Engineer: The target is a bacterial transcriptional regulator of the HxlR family: MYERKIPINPDCGIEITMNVIGGKWKPWLINRIREGNHRPMDLQRAIPIATKRVLTQQLNELENMGVVYKIVYPVIPAKVEYFLTNLGESLLPIIDLMDEWGNNHRNLFE

The starting binder is a two-helix minibinder: MSIKEEKEALREALELYAEGMEEIEEAWERFGERALKRLRKAGASKKAEKKFIKKANKYYEDFMDEFMDGEDALVERLNELEELSG

Predicted complex (target, then binder):
Amino acid sequence: MYERKIPINPDCGIEITMNVIGGKWKPWLINRIREGNHRPMDLQRAIPIATKRVLTQQLNELENMGVVYKIVYPVIPAKVEYFLTNLGESLLPIIDLMDEWGNNHRNLFE
Amino acid sequence: MSIKEEKEALREALELYAEGMEEIEEAWERFGERALKRLRKAGASKKAEKKFIKKANKYYEDFMDEFMDGEDALVERLNELEELSG
Repeated sequence: MYERKIPINPDCGIEITMNVIGGKWKPWLINRIREGNHRPMDLQRAIPIATKRVLTQQLNELENMGVVYKIVYPVIPAKVEYFLTNLGESLLPIIDLMDEWGNNHRNLFE
Repeated sequence: MSIKEEKEALREALELYAEGMEEIEEAWERFGERALKRLRKAGASKKAEKKFIKKANKYYEDFMDEFMDGEDALVERLNELEELSG
């Protein structure tokens, strides 16, 4: 049985970008990693309603897309830290513009 | 307890869960450091250290899975209340 693949609309760069950053917490996670928060525990501290499993799933998806990479240290417990790749850093101007637009329009959407 | 009060209590419980998981991780870090020091002083080979690290991490992961199950259950209940109040 074939797994059905939905092709990306090649004419829409927005769709490509949303496939990369469109997860519930993904733009936020990228920004927090830029700020020096590299462990899942540090990332979760600000939003406890995002469970550790959900955040880890989002981080794994970002890693699979090449946006972040992780370093696993062979200690007890195993320590995992996430860092932005060059591709991940290239998303920061986009995330900054999203943040700026949202802040400038809080009164319309809050 | 009202829906509003239950939702607030669940949010507080989730904050405590995250804090508790952090405390557990920190306690395991201290355990691992002390255990590895004792193995090295006893002359353990690097192969024996790797085996110990692997087993200890499996125990840690299994233990933390139960905490994450509890966290998931609290979020599931919070989501149910959001639907009722929405």

Where do they meet?

Analyst: The binder's first helix lies against target Met41 and Arg45. Its second follows the target from Gln44 through the Pro48 to Thr51 loop to Lys52 and Arg53. Both reach another target loop, Pro74 to Ala78. All structures and effects here are computed, not measured, with each effect coming from a comparison of predicted interfaces.

Engineer: What does E71Y do, on the second helix?

Analyst: Predicted affinity is higher, so this variant becomes the template. Binder Glu71 hydrogen-bonds to target Gln44 and the Lys52 backbone and touches Thr51. Tyrosine gives that up to rest against Gln44, while binder Met21 reaches target Met41 and binder Leu36 reaches target Ile76. Some other contacts go, but the ring may seat the helices better.

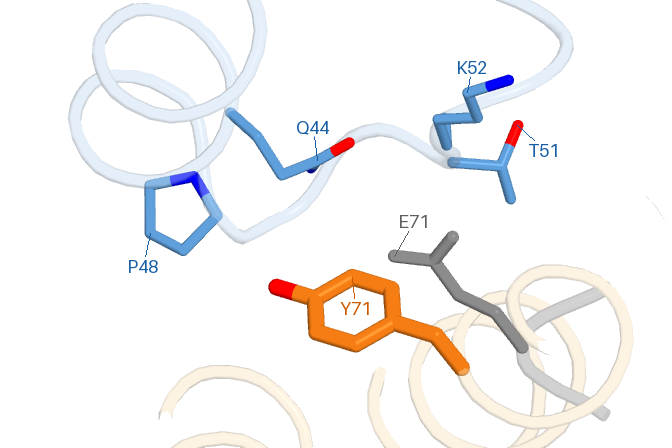
E71Y beside target Gln44, Pro48, Thr51 and Lys52, with the old side chain gray, the new one orange and target residues blue. Throughout, dashed lines are the polar contacts of just the one model drawn; some don't hold up in repeat predictions, and the text doesn't count them.

Engineer: What about E29N, N57Q, D65S and E76K together?

Analyst: That is a large predicted loss, and the template stays. Binder Asn57 hydrogen-bonds to the backbone of target Val75 and Ala78, whereas the longer glutamine keeps only the Val75 bond. Binder Ser65 loses the aspartate's salt bridge to target Lys52, and binder Lys76 brings positive charge near a basic patch. Any of these could outweigh binder Asn29's new bond to the target Ile76 backbone.

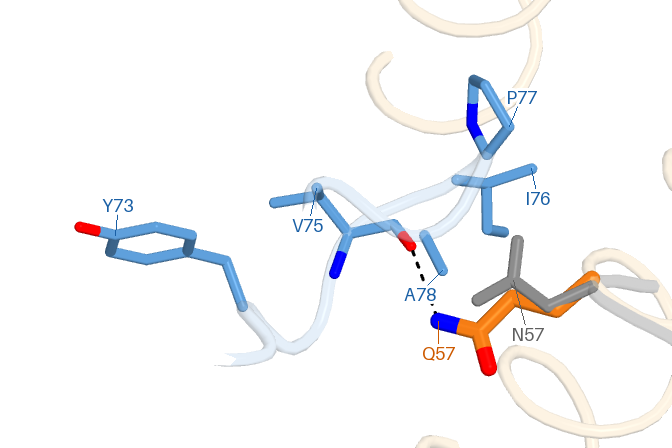
N57Q with target Tyr73, Val75, Ile76, Pro77 and Ala78.

Engineer: And E29L, A56W, Y60W and N79Y?

Analyst: The variant ranks about the same and is not kept. Binder Leu29, Trp56 and Trp60 cover target Ile76 and Pro77, and binder Tyr79 bonds to the target Ile49 backbone. However, binder Trp28 leaves Ile76 and Pro77, and binder Asn57 loses its bond to target Val75. The added bulk seems to trade one set of contacts for another.

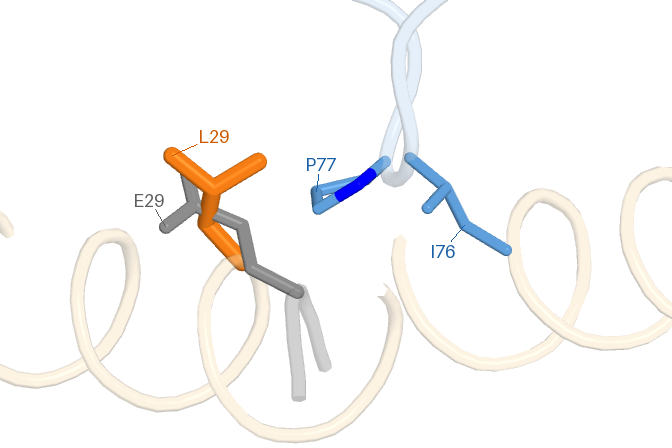
E29L with target Ile76 and Pro77.

Engineer: How does I53T fare?

Analyst: The modelled interaction gets stronger, making this the template. Either side chain touches target Ile76, so the smaller threonine perhaps lets the helices settle differently. Binder Glu15 and Glu29 gain salt bridges to target Arg45 and Lys79, and binder Glu25 meets target Met41, although binder Trp28 slips off target Ile76.

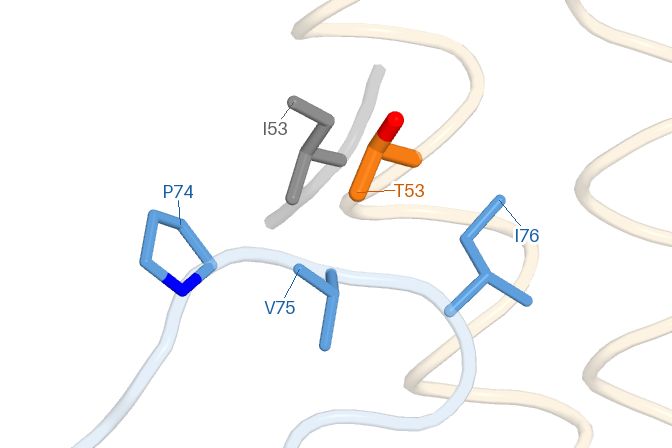
I53T with target Pro74, Val75 and Ile76.

Engineer: What happens with A18S, on the first helix?

Analyst: It ranks worse, so the template keeps alanine. Binder Ala18 nestles against target Arg45 and hydrogen-bonds to it through the backbone, while serine only grazes it. Binder Glu15 also loses its bridge to that arginine. In this setting, a methyl group appears to suit the spot better than a more polar side chain.

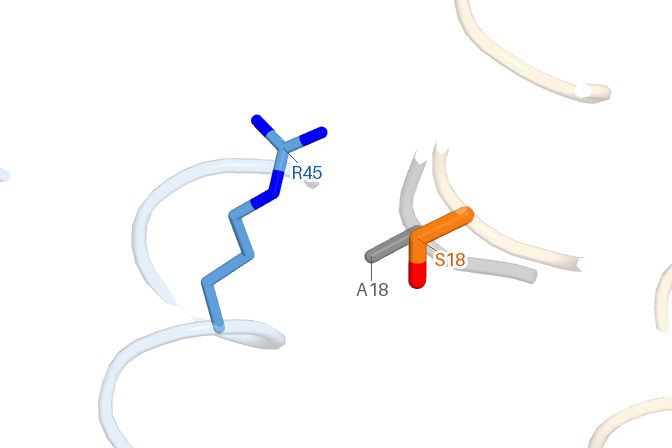
A18S with target Arg45.

Engineer: And Y60D?

Analyst: Predicted affinity is much lower, and the mutation is dropped. Binder Tyr60 lies against target Pro77, a typical pairing of an aromatic face with a proline ring. Aspartate hardly reaches it and offers a charge where nonpolar cover is probably needed.

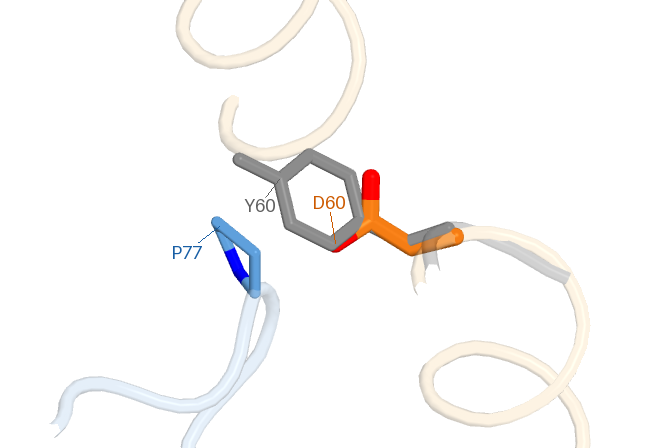
Y60D with target Pro77.

Engineer: What of E33R, M68F, D72S and S85G?

Analyst: The variant ranks far worse and is discarded, with no reliable placement on the target. In the template, binder Met68 touches target Gln44 and Lys52, while binder Asp72 bonds to the backbone of target Lys52 and Arg53. Binder positions 33 and 85 have no lasting contact, so the rigid ring at 68 and the lost carboxylate at 72 are the likelier causes.

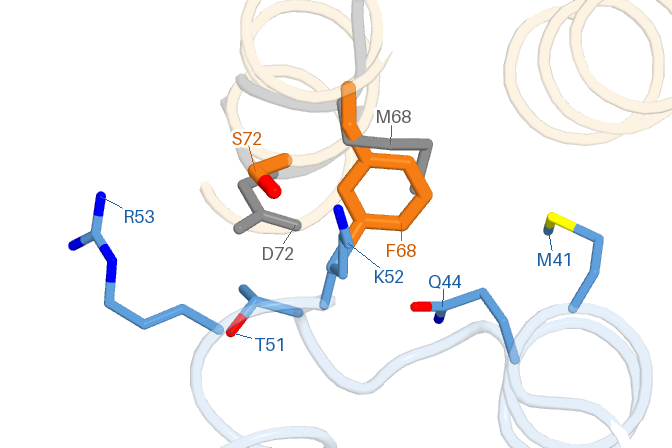
D72S and M68F with target Met41, Gln44, Thr51, Lys52 and Arg53.

Engineer: Does S85A alone matter?

Analyst: Predicted affinity is essentially unchanged, as is the template. This position is near the binder's C terminus, and neither side chain engages the target.

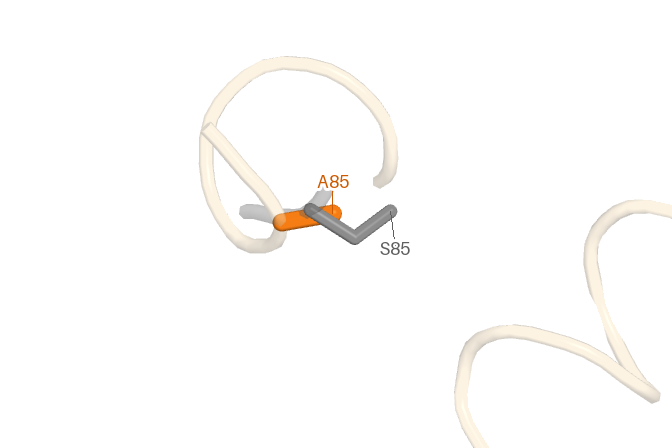
S85A, with no target residue close enough to draw.

Engineer: How about A18E, T53S, Y71M and V75W?

Analyst: A large predicted loss rules that set out. The binding arrangement becomes uncertain, so only the old contacts can guide us. Binder Val75 fits against target Ile49, Ala50 and Thr51, where tryptophan may be too big. The variant also replaces binder Tyr71, which bonds to the target Pro48 backbone in the template, and alters the binder residues facing target Arg45 and Ile76. No single mutation can be blamed.

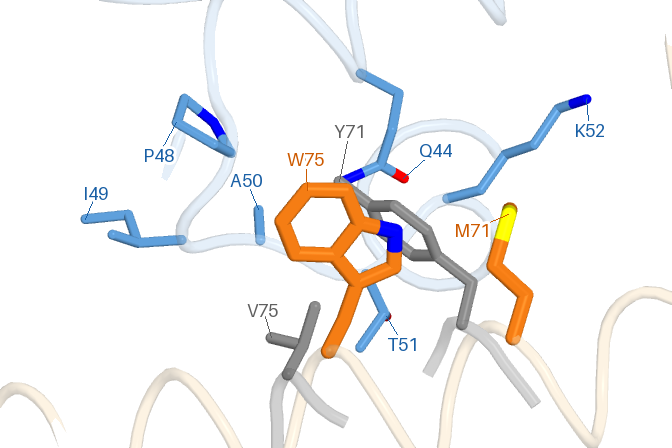
V75W and Y71M with target Gln44, Pro48, Ile49, Ala50, Thr51 and Lys52.

Engineer: And A18S with L74V, N79Q and E82M?

Analyst: This combination ranks better and becomes the template. Binder Asn79 only brushes target Ile49, but the longer glutamine hydrogen-bonds to its backbone. Binder Val74 and Met82 make no consistent contact, and binder Ser18 again scarcely meets target Arg45. Since A18S alone ranks worse, the other mutations presumably compensate, with the new bond a plausible but unisolated contributor.

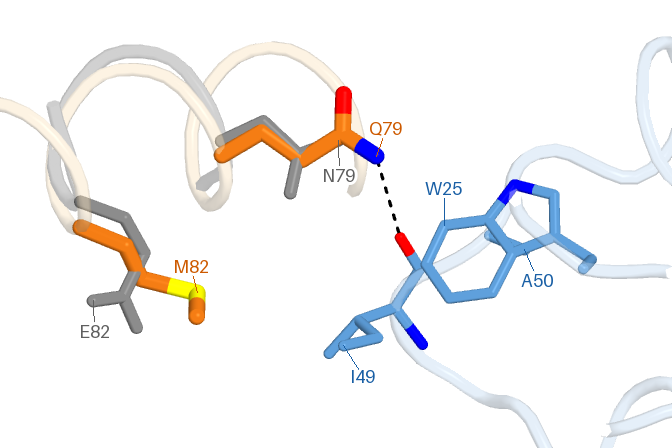
N79Q and E82M with target Trp25, Ile49 and Ala50.

Engineer: What does V75I do?

Analyst: The modelled interaction gets much weaker, so valine stays. Isoleucine touches the same target residues, Ile49, Ala50 and Thr51, but binder Tyr71 loses its bond to the target Pro48 backbone and binder Glu25 leaves target Met41. One extra carbon may be enough to push the helix away from the loop.

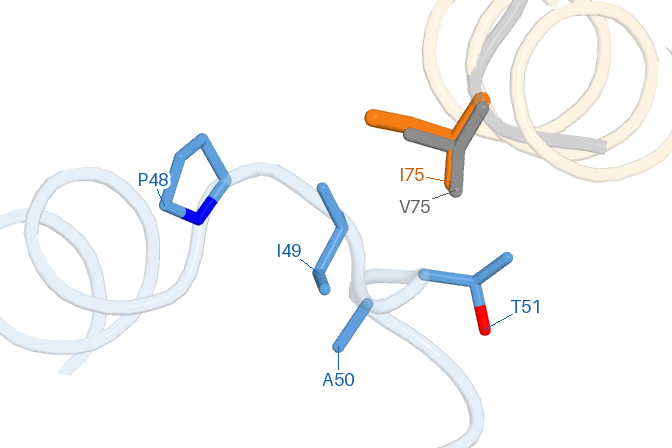
V75I with target Pro48, Ile49, Ala50 and Thr51.

Engineer: What about K4E, E19I, F63Y and V75A?

Analyst: There is a predicted gain, and all four enter the template. Binder positions 4, 19 and 63 stay clear of the target. Binder Ala75 only skims the target loop that valine pressed against, but binder Glu76 now rests on target Thr51, and binder Leu78 and Gln79 on target Ile49. A smaller residue plausibly lets its neighbours approach, though the credit belongs to the set.

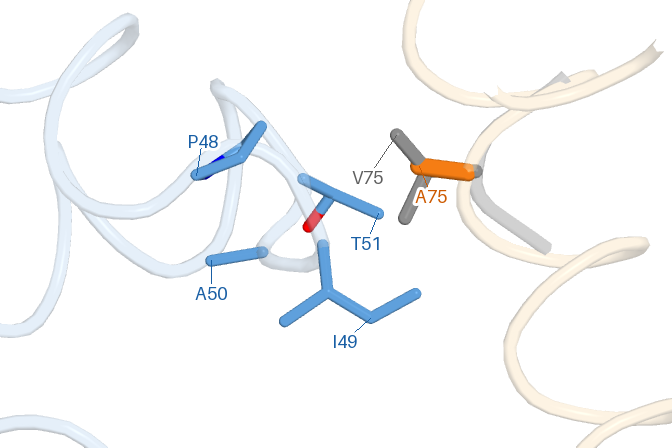
V75A with target Pro48, Ile49, Ala50 and Thr51.

Engineer: And I19E, T53I, Y71R and Q79N?

Analyst: Predicted affinity is lower, leaving the template as it is. Binder Arg71 bonds to the backbone of target Pro48 and Ala50 but lacks tyrosine's hydrogen bond to target Gln44. Binder Ile53 misses target Val75, which threonine touches in this template. Binder Asn79 keeps the bond to the target Ile49 backbone, yet binder positions 78, 79 and 82 all stop covering that residue, which may be part of the cost.

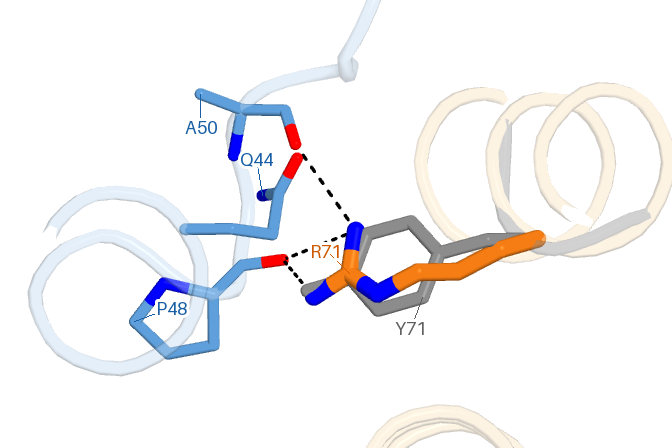
Y71R with target Gln44, Pro48 and Ala50.

Engineer: How do L14I, D65Q, D72Y and E76D fare?

Analyst: They rank far worse and are set aside, with no dependable bound structure. In the template, binder Asp65 pairs with target Lys52, and binder Asp72 and Glu76 with target Arg53. Removing two of those charges and shortening the third probably undoes the match to this basic patch. Binder Leu14 has only a glancing contact with target Pro48.

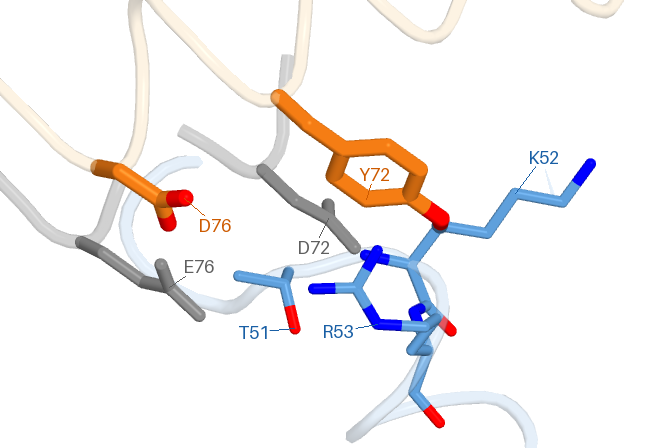
D72Y and E76D with target Thr51, Lys52 and Arg53.

Engineer: What about E25L, N57E, A75E and E76D?

Analyst: Predicted affinity is far lower and the binder's position is unresolved, so none is kept. Leucine cannot reproduce binder Glu25's salt bridge to target Arg39. Glutamate at binder position 57 cannot donate a hydrogen bond to the target backbone as asparagine can, and at binder position 75 it puts a long, charged group in a seemingly tight space. The shorter binder Asp76 may also reach target Arg53 less well.

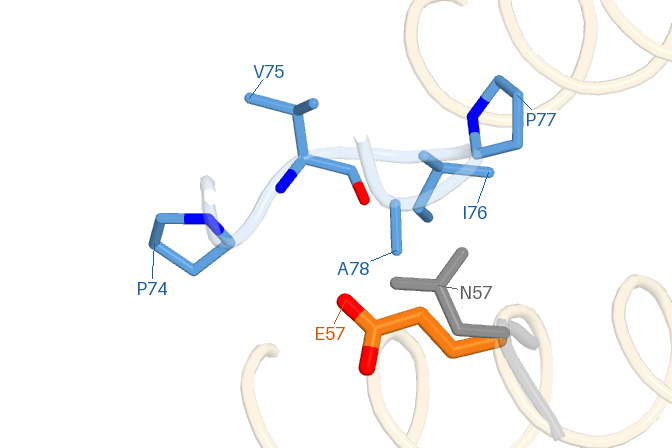
N57E, laid onto the earlier design's pose, with target Pro74, Val75, Ile76, Pro77 and Ala78.

Engineer: And T53Y, A56Y, N57V and L78M?

Analyst: The result is a large predicted loss, without a credible docking arrangement, and the template holds. Binder Thr53 and Ala56 sit against target Ile76, where a pair of tyrosines might crowd the loop. Valine removes binder Asn57's side-chain hydrogen bonding, and methionine alters binder Leu78's contact with target Ile49. Their separate effects are unknown.

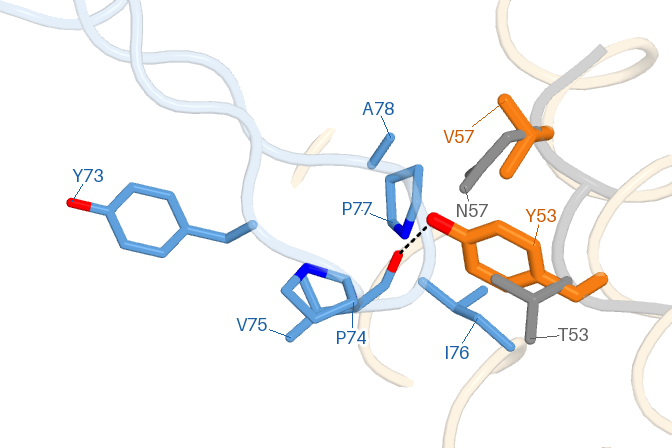
T53Y and N57V with target Tyr73, Pro74, Val75, Ile76, Pro77 and Ala78.

Engineer: What happens with L14E, L36Q, F52L and L78Y?

Analyst: That variant ranks far worse and is not adopted. It has no trustworthy placement, but in the template binder Leu36 and Phe52 both touch target Ile76. Making one polar and the other smaller likely erodes that hydrophobic seat. Binder positions 14 and 78, beside target Pro48 and Ile49, could contribute too.

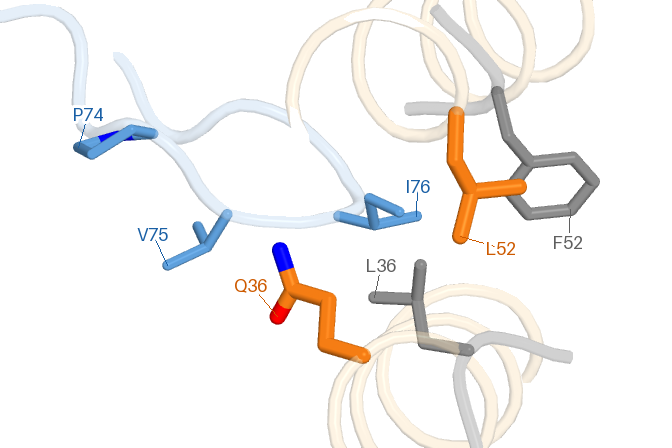
L36Q and F52L with target Pro74, Val75 and Ile76.

Engineer: Which design is best overall?

Analyst: The template carrying K4E, A18S, E19I, I53T, F63Y, E71Y, L74V, V75A, N79Q and E82M. It ranks far better than the start, and its interface is confidently predicted: MSIEEEKEALREALELYSIGMEEIEEAWERFGERALKRLRKAGASKKAEKKFTKKANKYYEDYMDEFMDGYDAVAERLQELMELSG

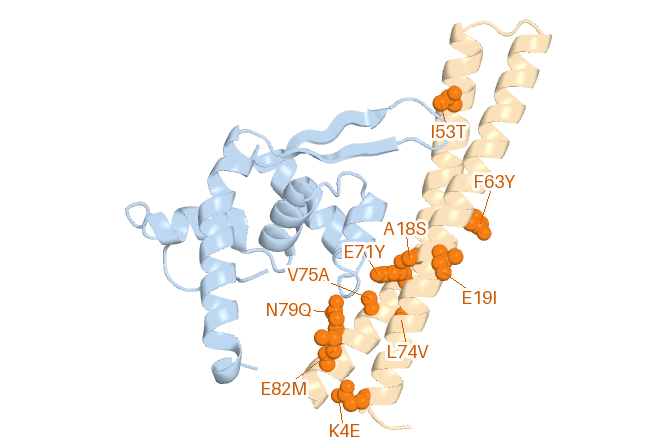
The whole final complex, with the target pale blue, the binder pale orange and the side chains that differ from the start as orange spheres.

Engineer: So what does this target want from a binder?

Analyst: The predictions favor a nonpolar cradle for target Ile76 and Pro77, formed by binder Trp28, Leu36, Phe52, Ala56 and an aromatic residue at 60. Beside it, they favor threonine over isoleucine at binder position 53, and Asn57 bonding to the target backbone.

Along the other target loop, they favor binder Tyr71 against target Gln44 and Pro48, a small residue at binder position 75, and binder Leu78, Gln79 and Met82 around target Ile49. Acidic residues suit the target's basic ones: binder Asp65, Asp72 and Glu76 for Lys52 and Arg53, and binder Glu22 and Glu25 for Arg45 and Arg39.

The clearest things to avoid are aspartate at binder position 60 and anything larger than valine at 75. Replacing binder Asn57, stripping the acidic residues or thinning the cradle also looks unfavorable, though that evidence comes only from combined mutations.